The target is a molybdopterin-dependent oxidoreductase from Actinomycetes, or possibly one domain of it: MDTTVTAGAVLLHGRFEEPVELTMAHLRALPEHRAEVSFDCLSAGPQRHVFEGALLWDVLRAARPLVDFKGRKQRLRHLVAVTGADGHLVVVSWAEFDPDFGAQPILLATTMDGRPLDAEGPQLVVPTDVCGARYVSGITAVRLAEAAACA

The starting design is a 66-residue minibinder: LRLNDDLITKEEVAEAMAIFKKEYGAEFIKEKKKMGDSTKEAKENAMKVIKAQAIISLMRLKAKQQ

Predicted structure:
């Protein structure tokens, strides 16, 4: 039953013209990708799941980031901080998912093993990771940042 | 500020696309040219991203008007 769609909203902020909150419906309107993954979980042991969702690449592009896509070197200076509902925060570098570089199919998943994630919020899926520590559940925020602030 | 507007209807997409074409027309034409010889699936996926861009642009515009 979906009488109120307030859970699962994701704040995109940082290097964008304006911040924006995307719902599960907005994510599902993007091209859908499927990832069959295996990873190790320290507390629960080996995990195998099928996720479906939007590419992080497409989510970022849809929000019109302040990133010069013609400048390969300038793109590489960016990173993405992904925060979950429990405060878990992980970092993904731009090079990991950019098709010109790592091209990793990192997802904001809206479905896990055939089950919609509307109540929990989107799941970060990093298919090439062996350890599951970057599989942030219930994403609440995605921040795009330029690493130059660290230099 | 979060807007509680979670539905994406055909009418909302059409409104967003009309506004987006006015404000980003040259960029829109450039993206459509890239789709020229692409597969049907690639064209459909590219169009979904363009529509999402338009929807997000409209969401931002409406938030500023409040």
């Amino acid at each position: 039953m979906d009488t109120t769609v307030t859970a699962g909203a994701v704040l995109l902020h940082g290097r964008f013209e304006e911040p924006v909150e995307l719902t599960m419906a907005h994510l599902r309107a993007l091209p859908e990708h499927r990832a069959e993954v295996s990873f190790d979980c320290l507390s629960a042991g080996p995990q195998r799941h099928v996720f479906e969702g939007a590419l992080l690449w497409d989510v970022l592009r849809a929000a019109r980031p302040l990133v010069d896509f013609k400048g390969r070197k300038q793109r590489l200076r960016h990173l993405v901080a992904v925060t979950g509902a429990d405060g878990h925060l992980v970092v993904v570098s731009w090079a990991e998912f950019d098709p010109d570089f790592g091209a990793q199919p990192i997802l904001l998943a809206t479905t896990m093993d055939g089950r919609p994630l509307d109540a929990e919020g989107p799941q970060l899926v990093v298919p090439t990771d062996v350890c599951g520590a970057r599989y942030v559940s219930g994403i609440t925020a995605v921040r795009l940042a330029e690493a130059a602030a660290c230099a | 500020l979060r807007l509680n507007d979670d539905l994406i209807t055909k009418e909302e997409v059409a409104e967003a696309m009309a506004i987006f074409k006015k404000e980003y027309g040259a960029e829109f034409i450039k993206e459509k040219k890239k789709m020229g010889d692409s597969t049907k699936e690639a064209k459909e996926n590219a169009m979904k991203v363009i529509k999402a861009q338009a929807i997000i642009s409209l969401m931002r515009l409406k938030a500023k008007q409040q």

The site spans the target's strand at Val20 to Leu22, helices bearing His26 and Trp57 to Ala63, and loops holding Glu18, Pro31 and Arg64. The binder meets it mainly with its second helix, helped by its first helix and N-terminal loop. All structures and outcomes here are computed, not measured, with each effect judged by comparing predicted interfaces. Each design is compared with the reference, the best so far, which is initially the starting design.

What does E27Q+I55V do? In the binder's first helix, Glu27 forms a salt bridge with the target's Arg64, while Ile55 in the second grazes the target's His26. The calculation strongly disfavors the pair and cannot place the binder reliably. Glutamine lacks the charge that complements arginine, a plausible cause, though the smaller valine may contribute.

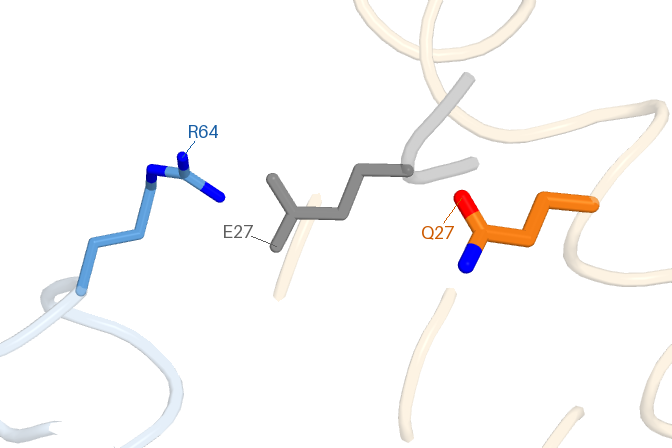
E27Q near the target's Arg64, with the old side chain gray, the new one orange and target residues blue. Each close-up shows one of several predicted models, with close polar atoms joined by dashes; the discussion ignores those that don't recur across predictions.

How does R2K+K64E compare? The binder's Arg2 and Lys64 form salt bridges with the target's Glu21 and Glu18, respectively. The modelled interface deteriorates sharply, leaving no dependable pose. R2K keeps its charge, whereas K64E sets one acid against another, making the reversal the likelier culprit.

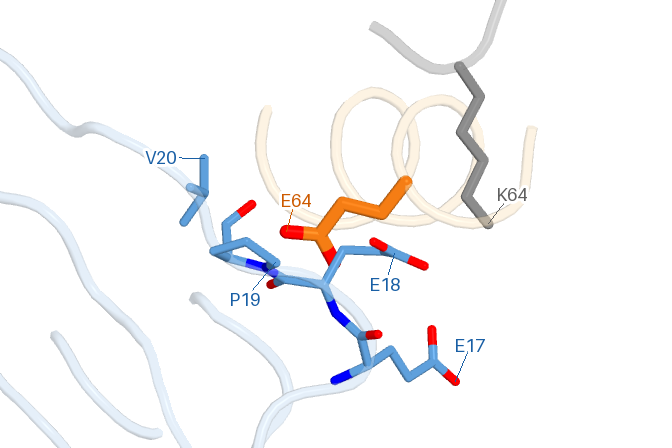
K64E beside the target's Glu17, Glu18, Pro19 and Val20.

What follows from E27Q+R60K? Binder Glu27 pairs with target Arg64, and binder Arg60, in the second helix, hydrogen-bonds to the backbone of target Glu18 and Ala63. This design is far inferior by the score, and its placement is uncertain. Lysine keeps the charge but probably cannot span both backbone sites as arginine's broad guanidinium group does. The loss of Glu27 could equally be responsible.

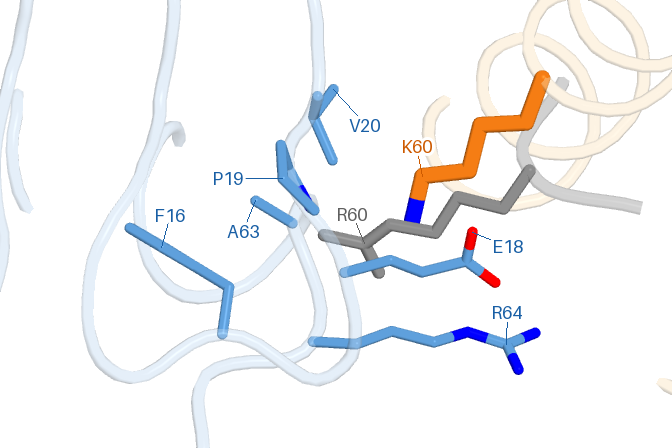
R60K with the target's Glu18, Val20, Ala63 and Arg64.

And E27R+K48I? Besides changing the partner of target Arg64, this replaces the binder's Lys48, which rests against target Pro31. The modelled interaction gets much weaker, with no trustworthy arrangement. Arginine facing arginine may repel, and branched isoleucine may fit the proline less well than a flexible lysine.

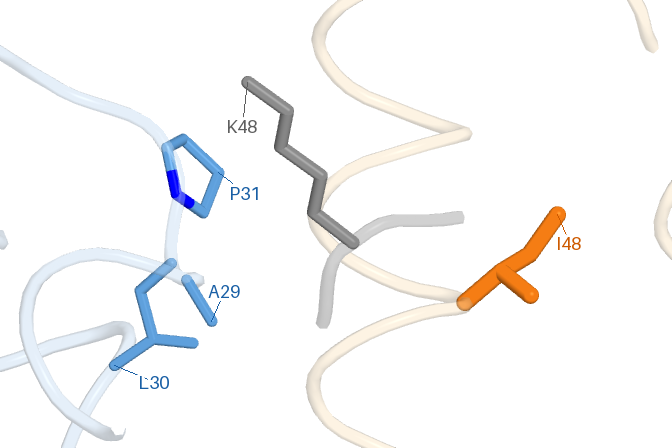
K48I near the target's Ala29, Leu30 and Pro31.

What happens with K48I+A52I? The binder's Lys48 and Ala52, a helical turn apart, lie against the target's Pro31 and Leu30. The swaps are expected to reduce affinity greatly, and no clear pose emerges. Isoleucine suits a nonpolar patch chemically, but there may be room for little more than alanine at position 52. Neither swap is tested alone.

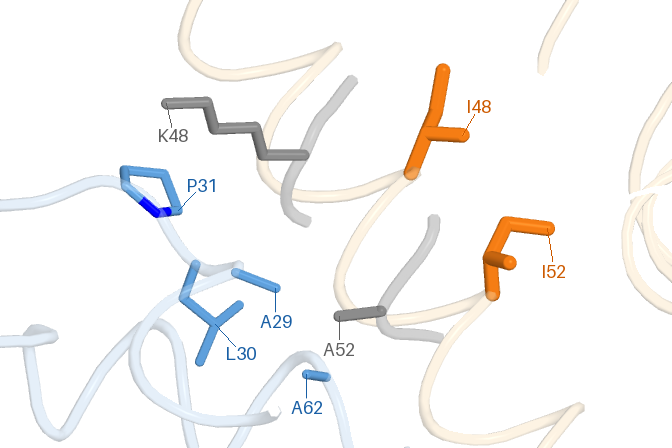
K48I+A52I beside the target's Leu30, Pro31 and Ala62.

Where does L1V+V49Y lead? The binder's Leu1 has no lasting target contact, and its Val49, in the second helix, touches target Pro31 and Asp58. The modelled interface improves, and this design becomes the reference. Binder Tyr49 hydrogen-bonds to target Asp58, while Val1 brushes target Glu21.

The pose also shifts. The binder's Asp5 and Glu31 gain hydrogen bonds to the target's His26 and Trp57, and its Phe20 settles against target Arg64. Binder Tyr24 and Glu27 leave that arginine, and Gln53 loses a hydrogen bond to the backbone of target Arg61. The benefit may come from this whole rearrangement and cannot be assigned to either swap.

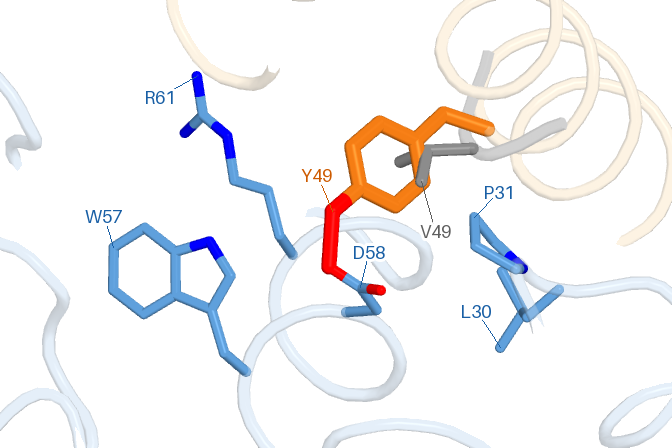
V49Y with the target's Pro31, Trp57, Asp58 and Arg61.

What is the effect of Q53M? The binder's Gln53, in the second helix, now rests on target Ala62. The swap is heavily disfavored by the calculation, which finds no convincing pose. Methionine would seem a reasonable neighbor for alanine, and the contacts do not explain the result.

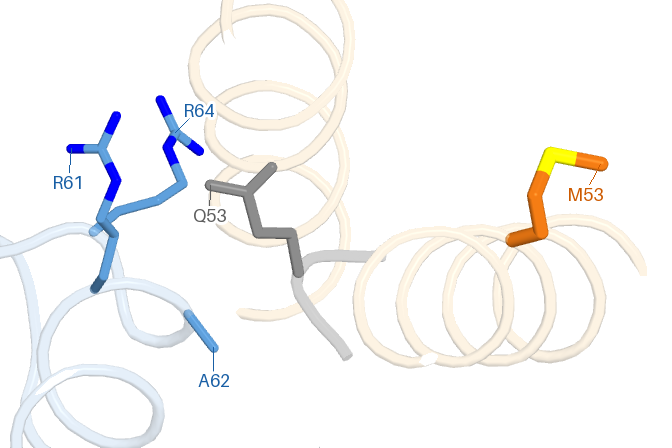
Q53M beside the target's Arg61, Ala62 and Arg64.

How does R2K+L3I fare? In the binder's N-terminal loop, Arg2 now has no stable contact and Leu3 only skims target Glu21. The score is essentially unchanged, so the reference stays. Neither new residue engages the target consistently, which suggests that this loose end tolerates conservative swaps.

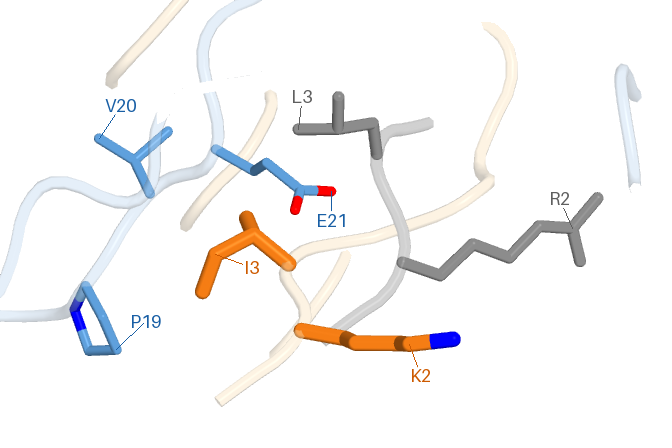
R2K+L3I near the target's Pro19, Val20 and Glu21.

What about D5L+R60N? Binder Asp5 hydrogen-bonds to target His26, and binder Arg60 to the backbone of target Glu18 and Ala63. The modelled interaction weakens drastically and the binder's position becomes unclear. Leucine's side chain cannot hydrogen-bond, and asparagine probably lacks arginine's reach, so either loss could matter.

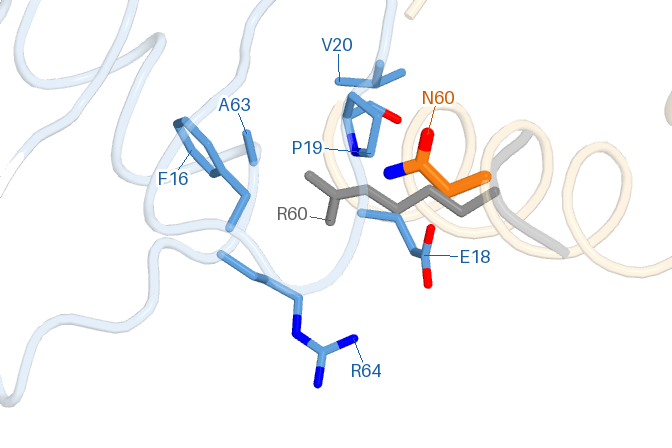
R60N with the target's Glu18, Val20, Ala63 and Arg64.

What comes of K32A+M35I? In the binder's first helix, Lys32 forms a salt bridge with target Asp58, and Met35 lies against target Trp57 and Pro99. A large reduction in affinity is expected, with no reliable pose. Alanine removes the charge, and isoleucine may follow those rings less closely than the longer, more pliable methionine.

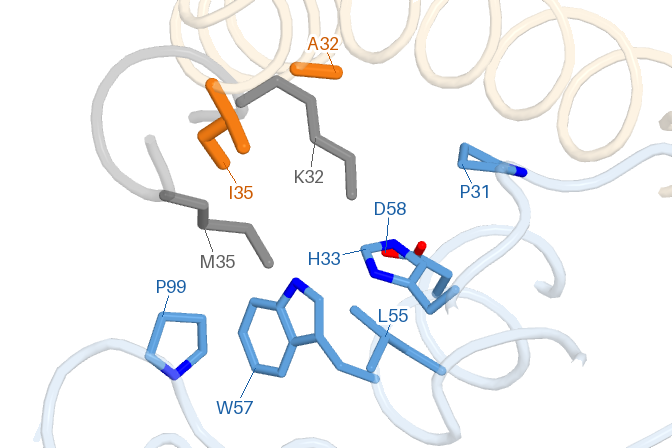
K32A+M35I near the target's Trp57, Asp58 and Pro99.

How is L3F+E27P judged? Binder Leu3 lightly touches target Glu21, and binder Glu27, since the shift, pairs with target Arg61. The modelled interface deteriorates severely, and no arrangement is credible. Proline removes the charge and tends to break helices, making it the natural suspect, although the bulky phenylalanine is not cleared.

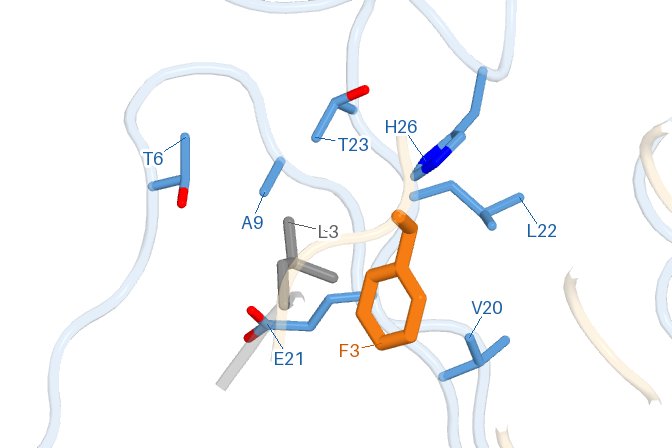
L3F near the target's Val20, Glu21, Leu22 and His26.

What does L3I+E31L change? Leu3 is peripheral, whereas the binder's Glu31, in the first helix, hydrogen-bonds to target Trp57 and forms a salt bridge with target Arg61, despite lying near the target's acidic Asp58. The design is much inferior by the score and has no settled pose. Since L3I was tolerated alongside R2K, the likely cause is leucine's inability to make either polar link.

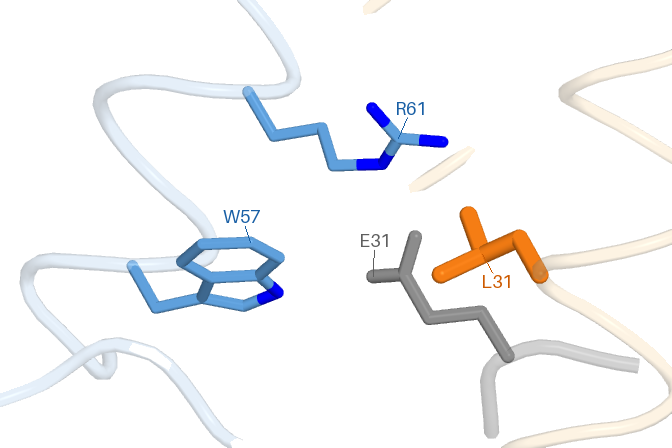
E31L beside the target's Trp57 and Arg61.

What results from S57T? The binder's Ser57, in the second helix, just reaches target Arg64. The calculation shows no real preference, and the reference is kept. Threonine makes the same faint contact, and binder Arg60 picks up target Val20. The added methyl group seems to matter little at this edge.

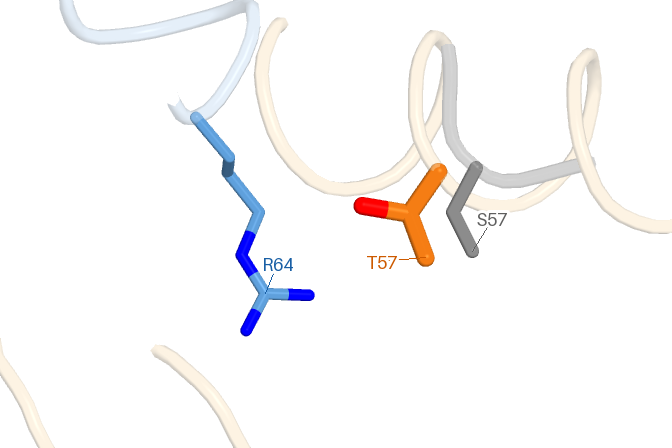
S57T near the target's Arg64.

How does T39E+Q53M turn out? Both lie in the binder's second helix, where Thr39 makes no persistent target contact and Gln53 touches target Ala62. The design is superior by the score and becomes the reference. Binder Met53 lies against target Arg64, plausibly along its hydrocarbon stem, and binder Arg60 again meets target Val20.

Q53M alone fared very badly on the same reference, so T39E makes the difference in its company. Yet Glu39 has no regular target partner. It might influence the binder's own helix, but the contacts offer no explanation.

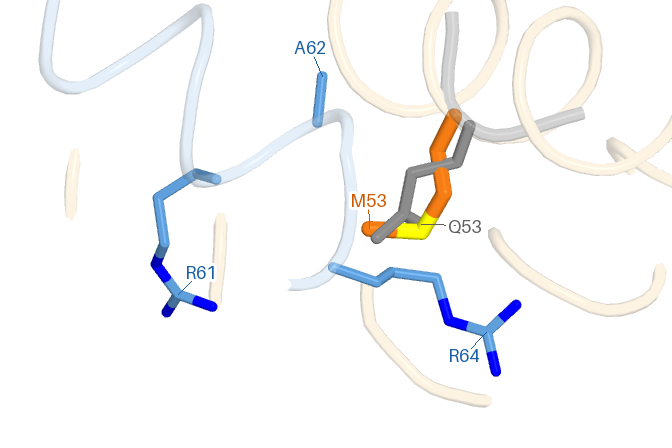
Q53M with the target's Arg61, Ala62 and Arg64.

What does F28V bring? The binder's Phe28, in the first helix, makes glancing contact with target Arg61. The swap is expected to enhance affinity and is carried forward. Val28 itself has no sustained target contact, but binder Tyr49 trades its hydrogen bond to target Asp58 for one to the backbone of target Arg61, and also packs against that residue. Binder Arg2 returns to target Glu21. Removing the ring may let neighboring side chains settle better.

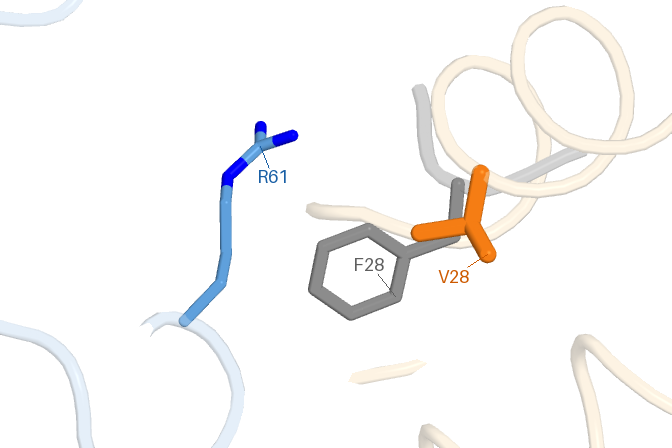
F28V near the target's Arg61.

How does F20R+N45K affect the complex? Binder Phe20 lies against target Arg64, and binder Asn45 against target Pro31. The modelled interaction gets far weaker. Lys45 retains the proline contact, but binder Arg20 brings a positive charge close to target Arg64, and repulsion is the likelier cause. Binder Glu27 also loses its salt bridge to target Arg61, and binder Met59 leaves target Val20.

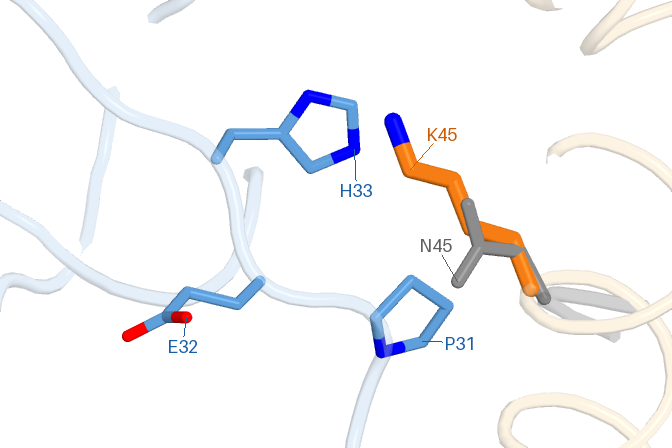
N45K beside the target's Pro31, Glu32 and His33.

What happens with Y49V, which restores the starting residue? Binder Tyr49 touches the target's Pro31, Asp58, Arg61 and Ala62, and hydrogen-bonds to the Arg61 backbone. The calculation favors the swap, which joins the reference. Valine gives up the hydrogen bond but touches the same residues. Binder Met35 and Met53 gain packing against target Trp57 and Arg61, respectively, and binder Glu31 no longer sits close to target Asp58. The smaller side chain may allow a snugger fit. Tyrosine arrived with an improvement, but is evidently unnecessary in this changed setting.

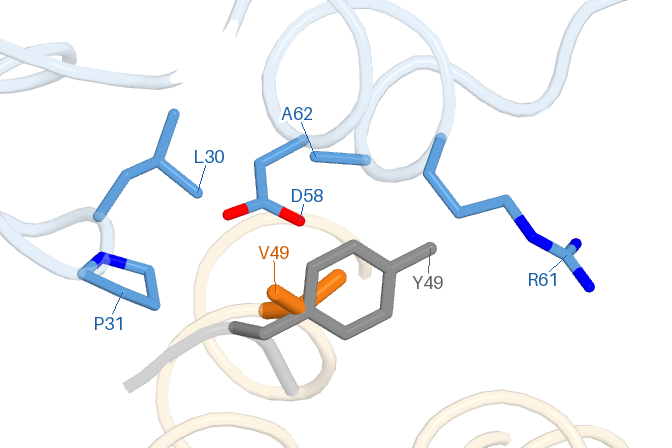
Y49V with the target's Pro31, Asp58, Arg61 and Ala62.

This last design is the best overall. It carries L1V+F28V+T39E+Q53M, has a confidently predicted interface, and is far superior to the start by the score.

Its sequence is: VRLNDDLITKEEVAEAMAIFKKEYGAEVIKEKKKMGDSEKEAKENAMKVIKAMAIISLMRLKAKQQ

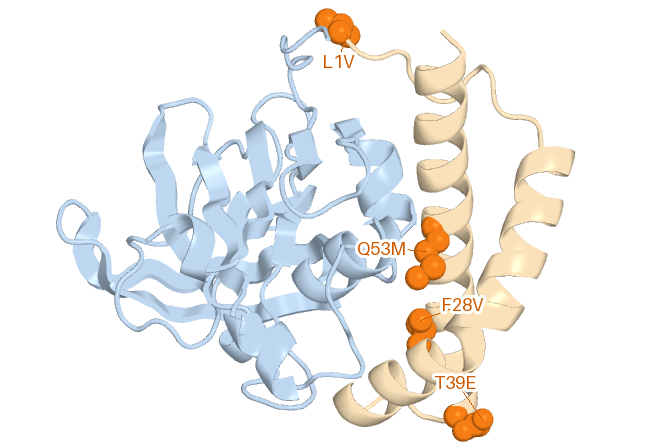
The final complex, with the target pale blue, the binder pale orange and side chains that differ from the start as orange spheres.

The predictions favor a nonpolar face on the binder's second helix. Compact Val49 and Ala52 meet the target around Pro31 and Leu30, while Ile56 and Met59 cover the patch around target Val20. Binder Met53 lies along the target's Arg61, Ala62 and Arg64, but is favored only together with Glu39. On the first helix, binder Phe20 and Tyr24 offer rings to target Arg64, Met35 rests on target Trp57 and Pro99, and valine is preferred to phenylalanine at position 28.

Around this face, the predictions favor matched polar groups. Binder Glu31 serves target Trp57 and Arg61, and binder Asp5 serves target His26. The binder's lysines at 32, 34 and 64 pair with the target's Asp58, Asp100 and Glu18, while its Arg60 reaches the backbone of target Glu18 and Ala63.

The predictions argue against like charges facing target Glu18 or Arg64, removing the acids at binder positions 27 and 31, replacing binder Arg60 with a shorter residue, and putting isoleucine at binder positions 48 and 52. These warnings come from paired swaps, so each remains an inference.